The target is the late competence development protein ComFB from Cyanophyceae.

Target sequence: MKINKPGSDYINRNVMELLVNEEIERQIERFPSNIKNFINPLEVATYALNRLPALYASSQQGFNKQKLKGKAEYSVQITQEVRKGFAAVQKDILRTSTPLLSEMERNLDADLKEAQEALEELAAYLPEKDLSWKNIVKLVKPLLAELKEQDDDKTQSRIRSRSTRMWDDSGYKKSN

Starting minibinder sequence: NPPSPAFRKEMADAMRRAYRAPMKVAKRLGAPDEFEAFKELYLLVAEIFPDENDEELLEEVLNS

Backbone model:
Amino acid sequence: MKINKPGSDYINRNVMELLVNEEIERQIERFPSNIKNFINPLEVATYALNRLPALYASSQQGFNKQKLKGKAEYSVQITQEVRKGFAAVQKDILRTSTPLLSEMERNLDADLKEAQEALEELAAYLPEKDLSWKNIVKLVKPLLAELKEQDDDKTQSRIRSRSTRMWDDSGYKKSN
Amino acid sequence: NPPSPAFRKEMADAMRRAYRAPMKVAKRLGAPDEFEAFKELYLLVAEIFPDENDEELLEEVLNS
């Protein structure tokens, strides 16, 4: 996985990278899905690797041997540094280092912020104290149905003449 | 007496934002059930309170 000399198939591997990444995969499962996508595992790995010894190997046999040695001698230290790495990255998540986030991750963060602001704005019009993304659909659907009944004749005429052709194909394309 | 037309429009616009924004999140996260639920709510608001920008606003989500 590491950079080789030009024109060579030889590679060096730091087995500590594998061990750290395995531990990150183990620990990240304890985070909620909406937080997990904002934690950059490369930043966690960078934090931990800078604080752990390197375990280089240049052959598969050496790699396997160093992997067993690393687990036997460094498992506690790996767990500790990865845990500290998650804590360090979480403290900086709102101040995010922009050079390391992909455009996709920045767009998701912006969309999440917009969605939270919109939920708070709508909550001002509703008496529900615990409005959340989980319950908003269930709480608002009956209200919209009631409002629709009040305006049905007038609204249906305008919607059918203006919107039908644009929206019939424009949904999310999961349904096959 | 019913709420003023200005209040109804303001509330409808807040609903539009509250349903449109999570559609974008659901699309990026690959959560199609949530996407369709919020899309249904947006379309219901647009049926009750039509707005000339609804086509553009939904198209932006689909292209995002």

Every structure and every effect on binding described here was a computational prediction, not a measurement.

## Round 1: E40T

With E40T installed, the binder was predicted to be inferior to the starting design. E40, on the binder's second helix, had formed a salt bridge with the target's K141. Threonine is shorter and uncharged, so it could not replace that pairing. The edited binder could not be placed reliably on the target, however, which left the cause uncertain. The starting design remained the parent sequence.

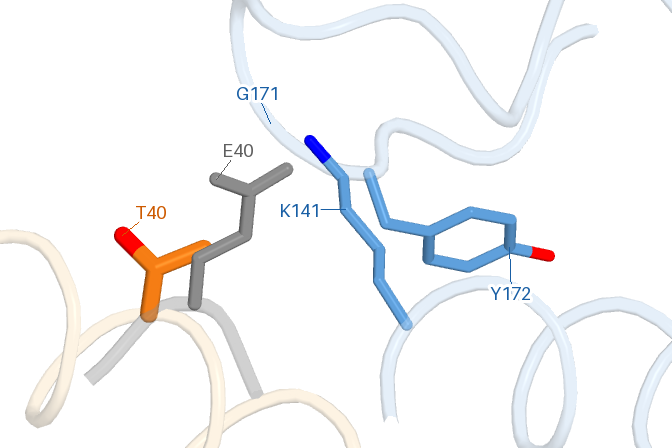
E40T is shown near target K141, G171 and Y172, with the old side chain in gray, the new one in orange and target residues in blue. Throughout, dashed lines are the polar contacts of just the one model drawn; a bond that most other predictions lack is treated as absent in the text.

## Round 2: E10G and P22L

E10G and P22L were assessed together, and the predicted verdict was a large gain. Both sat in the binder's first helix. E10 had rested against target Y125, which glycine only grazed. P22 had touched target W133, whereas leucine reached L119 and I136. The binder shifted, bringing its R17 into new salt bridges with target E114 and E117, while its K24 lost its links to D111 and E114.

Proline strains a helix, so leucine plausibly helped both by steadying the backbone and by filling a hydrophobic patch. The paired change did not reveal each edit's share, though. Both were carried into the new parent sequence.

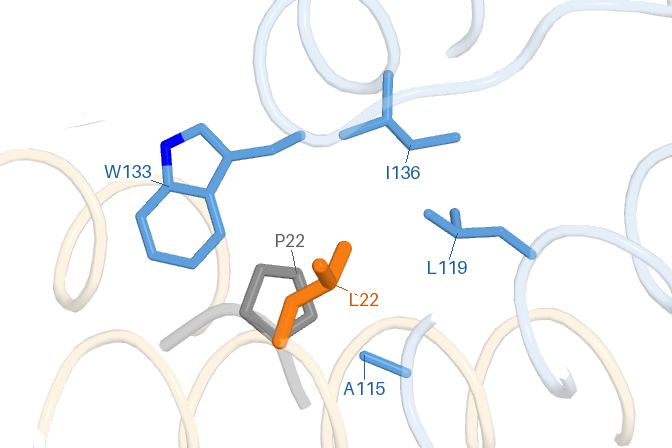
P22L is shown with target A115, L119, W133 and I136.

## Round 3: L22M

L22M likely made the binder looser than the parent sequence, according to the prediction. Methionine kept leucine's contacts with target L119 and I136 and added W133. As the binder repositioned, its M11 and M15 met target L147 and V140, respectively, while its I48 lost L147. The added contacts brought no benefit, perhaps because flexible methionine fitted this site less snugly than branched leucine. Leucine stayed.

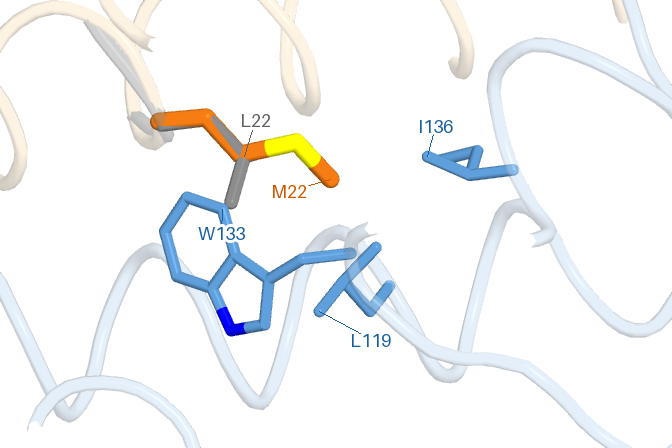
L22M is shown with target L119, W133 and I136, with the old binder overlaid on the new pose.

## Round 4: L44W

With L44W in place, the binder was predicted to be equivalent to the parent sequence. L44, on the second helix, had leaned on target L144. Tryptophan kept that contact and spread to K141 and A145, while binder F38 lost target I136. The site apparently had room for a large ring without rewarding it, and the edit was not kept.

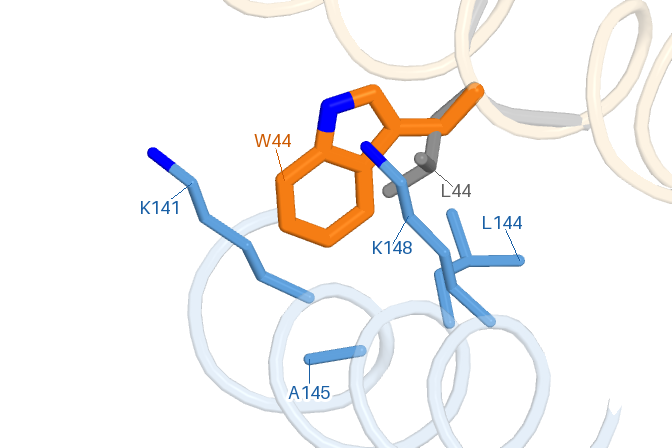
L44W is shown with target K141, L144, A145 and K148.

## Round 5: E47M and I48V

For E47M with I48V, the computed verdict was a loss. At the end of the binder's second helix, methionine gave up E47's salt bridge to target K148 and only brushed D151. The smaller valine retained target L147 and K148 but no longer reached L144. The binder also shifted, and its F38 lost target I136. Either edit, or their combination, could have been responsible, and both were dropped.

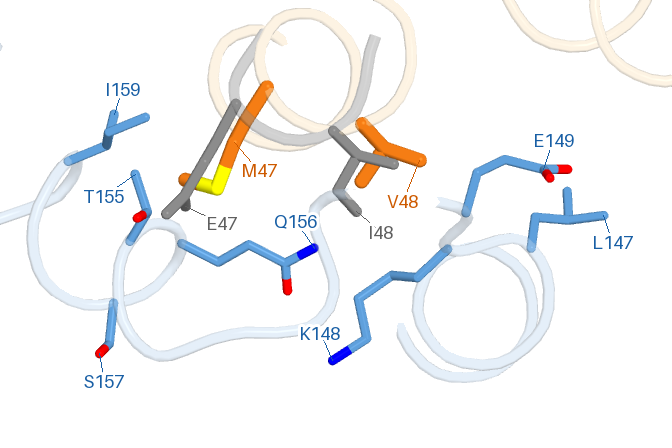
E47M and I48V are shown with target residues including L147, K148 and E149.

## Round 6: Y19L

Y19L was predicted to make the binder tighter than the parent sequence. Tyrosine, on the first helix, had lain against target I136, which leucine scarcely reached. Meanwhile, binder M15, a helical turn away, gained contact with target V140. Removing the bulky ring may have let neighbouring hydrophobic side chains settle more comfortably, a reason to look beyond an edited residue's own contacts. Y19L joined E10G and P22L in the parent sequence.

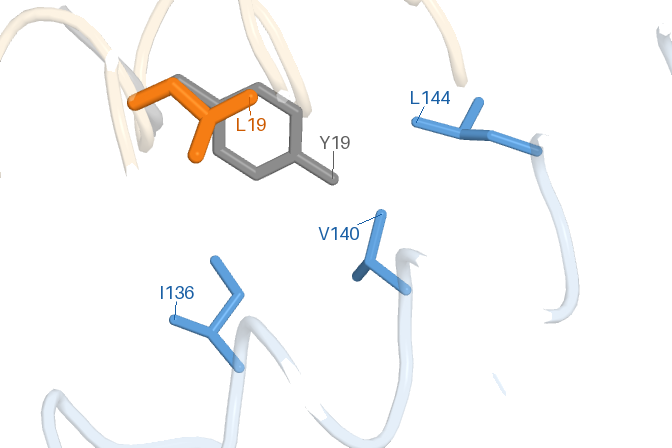
Y19L is shown with target I136, V140 and L144.

## Round 7: F38I

With F38I installed, the design was expected to prove an inferior binder. The phenylalanine on the second helix had spanned target W133, I136 and V137, but isoleucine reached only W133. A new contact between binder R17 and target E114 did not compensate. The broad ring probably covered this hydrophobic surface better, and F38 was retained.

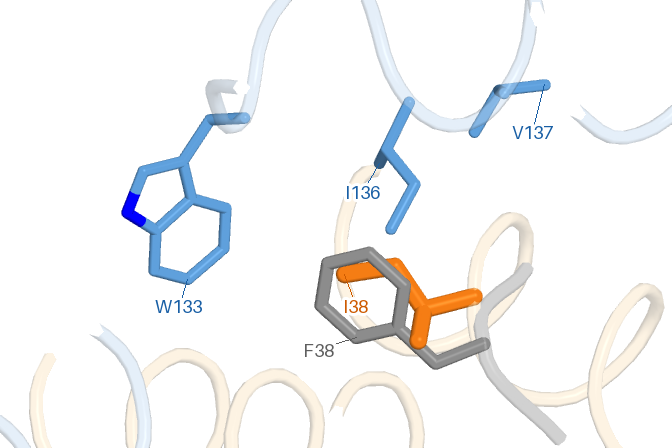
F38I is shown with target W133, I136 and V137.

## Round 8: M15K and L29V

M15K and L29V were evaluated as a pair, and the prediction was a loss. In the first helix, lysine touched the same target residues as methionine had, L122, V140 and L144, but brought a charge into hydrophobic surroundings. Valine kept target L108 and lost W133. Binder R28 and L41 also lost close contact with target D111 and V140, respectively. Burying a charge and shortening a side chain were both plausible costs, and neither edit was kept.

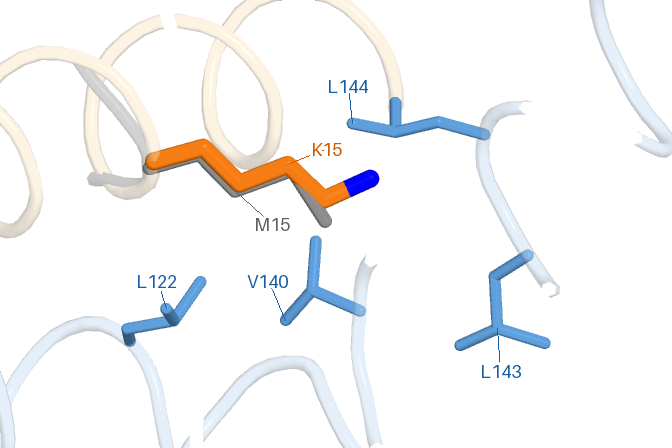
M15K is shown with target L122, V140, L143 and L144.

## Round 9: E47W

E47W left the modelled binding neither tighter nor looser than that of the parent sequence. Tryptophan traded the salt bridge with target K148 for contact with K148 and W167. The binder moved, and its R8 formed a salt bridge with target D151. The charge at position 47 thus seemed replaceable, at least when other contacts arose. The edit was set aside.

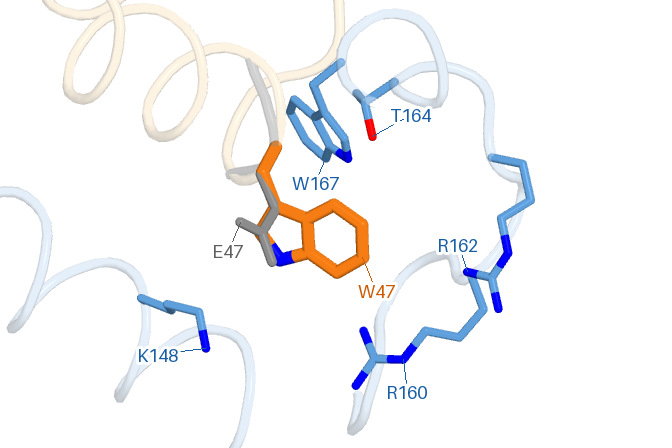
E47W is shown with target residues including K148 and W167, with the old binder overlaid on the new pose.

## Round 10: L41V

Carrying L41V, the binder was predicted to match the parent sequence. Leucine, on the second helix, had touched target V137, V140 and K141, while valine reached only V137. The longer reach apparently contributed little, but with no gain from trimming it, L41 stayed.

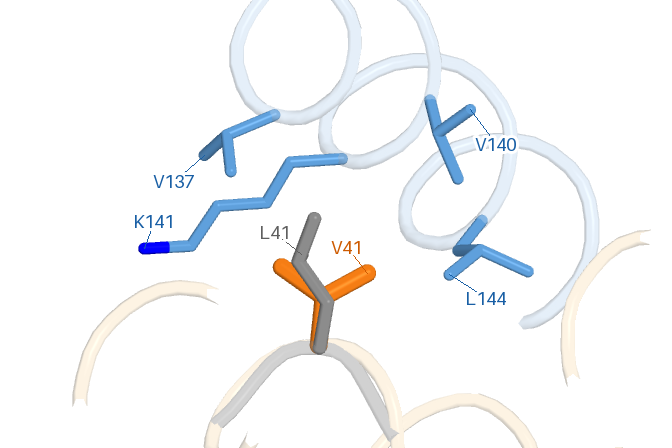
L41V is shown with target V137, V140, K141 and L144, with the old binder overlaid on the new pose.

## Round 11: I48T

The computed verdict on I48T was neutral. The smaller, more polar threonine held on to target L144 but lost L147 and K148. Elsewhere, binder R8 paired with target D151, and binder L19 and F49 settled against target I136 and L144, respectively. Those gains may have offset the local loss. The parent sequence kept I48.

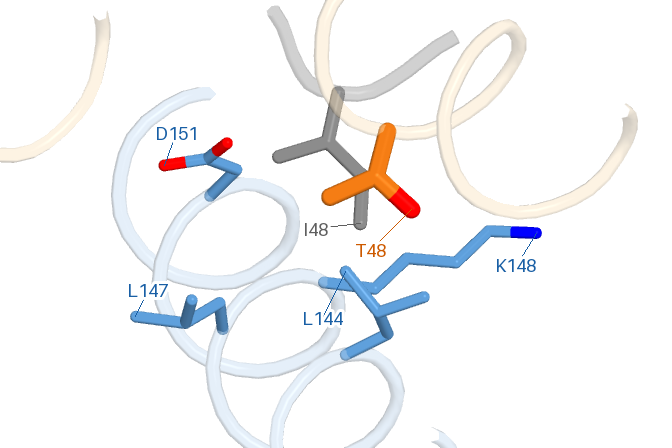
I48T is shown with target L144, L147, K148 and D151.

## Round 12: P3K and K24Y

P3K and K24Y together made no clear difference to predicted binding. Position 3, in the binder's opening loop, had no lasting contact with the target before or after. On the first helix, tyrosine lay against target D111, as K24 did in the parent sequence by this stage. The binder shifted and its R28 lost close contact with D111, without an evident net cost. Neither edit was adopted.

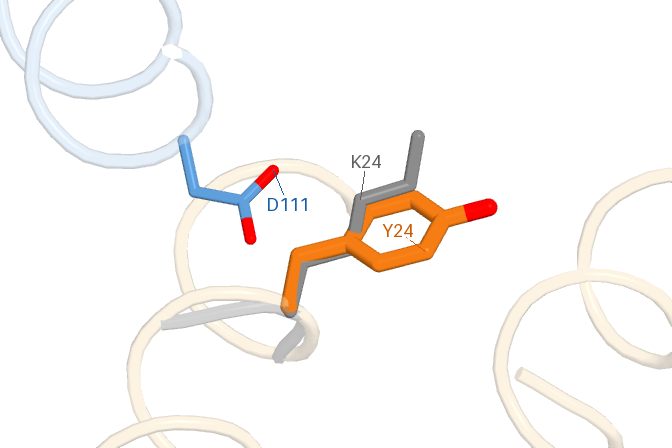
K24Y is shown with target D111, with the old binder overlaid on the new pose.

## Round 13: P3K and K24R

With P3K and K24R installed, the binder was again predicted to be equivalent. Position 3 still found no steady partner, and arginine touched target D111 as lysine had. Together with the previous round, this suggested that position 24 accepted quite different large side chains. The parent sequence was unchanged.

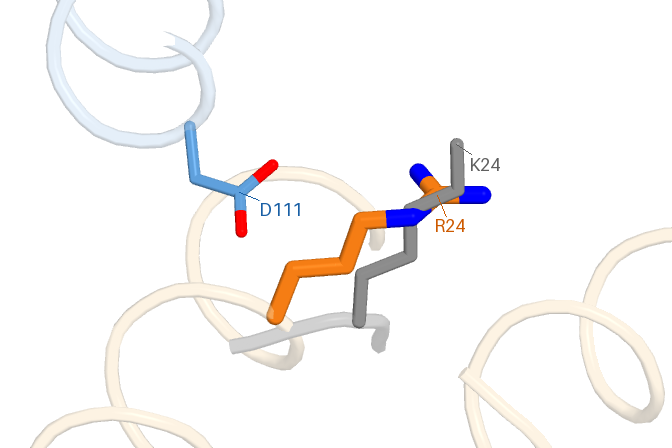
K24R is shown with target D111.

## Round 14: L22S and V25I

L22S and V25I were assessed together, and the predicted verdict was a loss. Serine made a hydrogen bond to target W133 but gave up L119 and I136. One turn along the first helix, isoleucine kept valine's contacts with target D111, L112 and W133. Binder A18 gained target L122, but binder R28 and L29 drew away from target L108, and R28 fitted less closely against D111. Leaving the hydrophobic patch unfilled was a plausible cause, although V25I could also have contributed. Both edits were discarded.

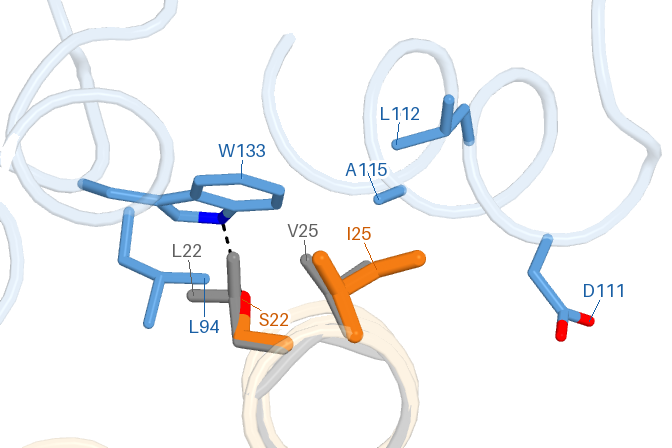
L22S and V25I are shown with target residues including D111, L112, A115 and W133, with the old binder overlaid on the new pose.

## Round 15: L22F

L22F was predicted to loosen binding relative to the parent sequence. Leucine by now touched target L119, W133 and I136, and phenylalanine kept these and added A115. Binder R8 also gained a salt bridge to target D151. The contacts alone did not explain the loss. As with methionine, shape may have mattered more than added hydrophobic surface, and leucine stayed.

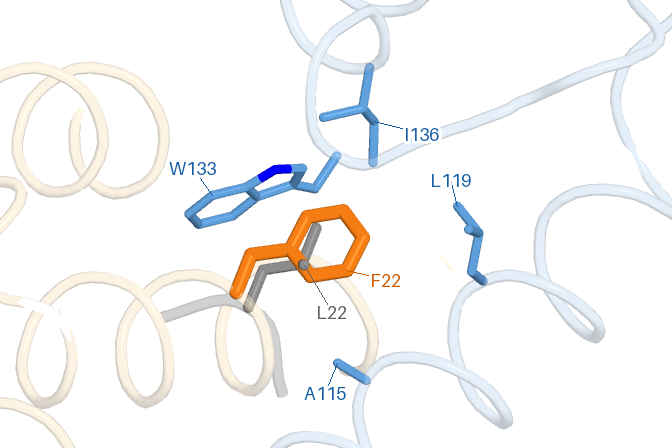
L22F is shown with target A115, L119, W133 and I136.

## Round 16: A14H and R17H

With A14H and R17H in the first helix, the design was expected to bind about as well as the parent sequence. H14 kept alanine's contacts with target E121, L122 and Y125 and added a hydrogen bond to E121. H17 stayed against target A118 but exchanged arginine's salt bridges to E114, E117 and E121 for a hydrogen bond to E114. Binder K24 also paired with E114. The new polar contacts may have balanced those lost, and neither edit was carried forward.

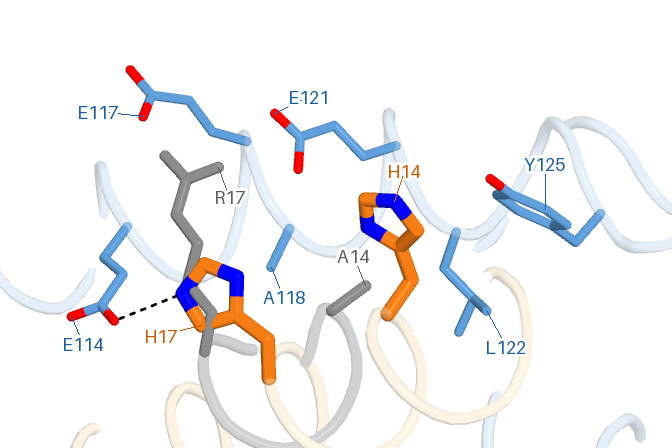
A14H and R17H are shown with target E114, E117, A118, E121, L122 and Y125.

## Round 17: P2V

For P2V, the predicted verdict was neutral. Neither proline nor valine in the binder's opening loop engaged the target consistently, so there was probably little to gain or lose. P2 remained.

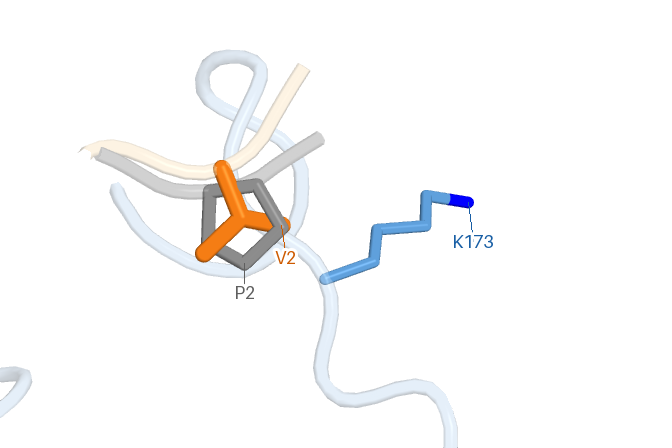
P2V is shown with target K173, with the old binder overlaid on the new pose.

## Round 18: F7N and L22Y

F7N with L22Y made the modelled binding far looser than that of the parent sequence. F7, early in the first helix, had rested against target Y125, which asparagine hardly reached. Tyrosine at position 22 kept leucine's partners, added target A115 and S132, and hydrogen-bonded to the backbone of W133, while binder L29 lost W133. Losing an aromatic contact and crowding the site around position 22 may both have hurt, but their effects could not be separated. Both edits were dropped.

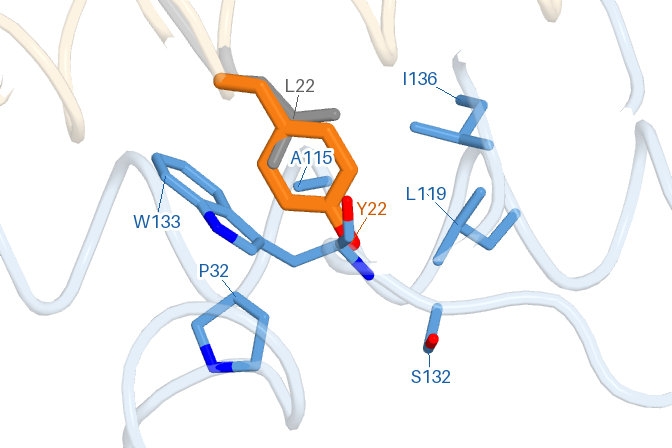
L22Y is shown with target residues including A115, L119, S132, W133 and I136, with the old binder overlaid on the new pose.

## Round 19: R17Y

With R17Y installed, the binder was predicted to be on a par with the parent sequence. Tyrosine lost the salt bridges to target E114, E117 and E121 and lay against E114 and A118. As in round 16, binder K24 formed a salt bridge with E114, possibly compensating. Arginine's prominent network therefore appeared dispensable, although the edit offered no gain and was not kept.

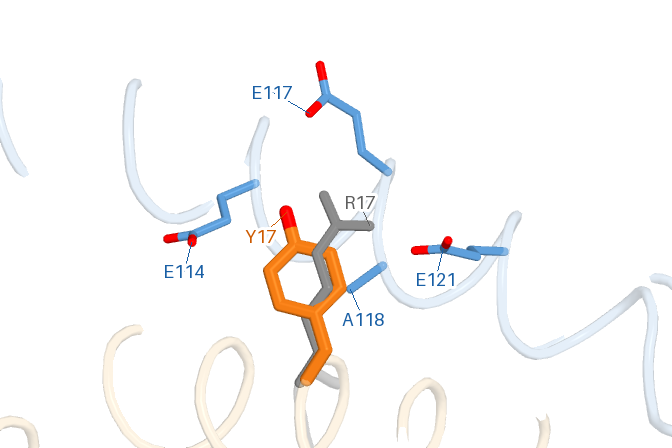
R17Y is shown with target E114, E117, A118 and E121.

## The final design and what the target favored

The best design carried E10G, P22L and Y19L. It was predicted to bind far better than the starting design, and its interface was modelled with confidence.

Final sequence: NPPSPAFRKGMADAMRRALRALMKVAKRLGAPDEFEAFKELYLLVAEIFPDENDEELLEEVLNS

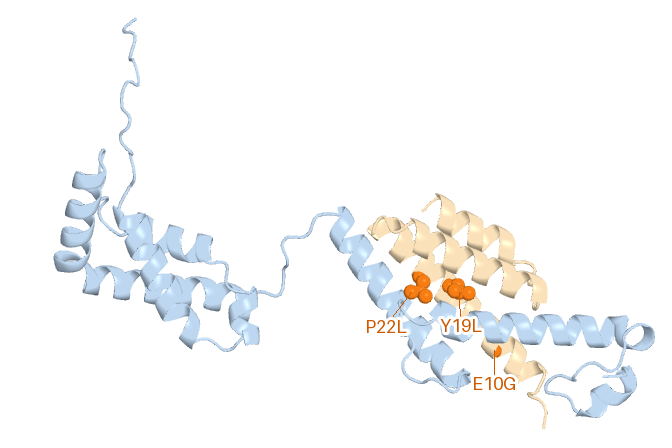
The whole final complex is shown with the target in pale blue, the binder in pale orange and the side chains that differ from the start as orange spheres.

The predictions favored a hydrophobic face, spread over two binder helices, against the target's helices and its loop residue W133. The clearest preference was for leucine at binder position 22, beside target L119, W133 and I136. Phenylalanine at 38 covered W133, I136 and V137 better than isoleucine, and leucine was preferred to tyrosine at 19. Binder F7 against target Y125, M15 against L122, V140 and L144, and V25 and L29 beside W133 also seemed worth keeping hydrophobic, although they were changed only in paired edits.

The polar contacts were mostly more forgiving. Binder R17, K24 and R28 faced the target's acidic stretch from D111 to E121, and binder E47 paired with target K148, yet positions 17, 24 and 47 each accepted an aromatic residue. The binder also tolerated valine at 41, tryptophan at 44 and threonine at 48, without benefit.

The predictions argued against methionine or phenylalanine at 22, isoleucine at 38 and, in the starting design, threonine at 40. Less directly, paired edits warned against serine or tyrosine at 22, a charge at 15, smaller side chains at 7 and 29, and combining E47M with I48V. Overall, they favored hydrophobic side chains shaped to fit the target over ones that merely touched more of it.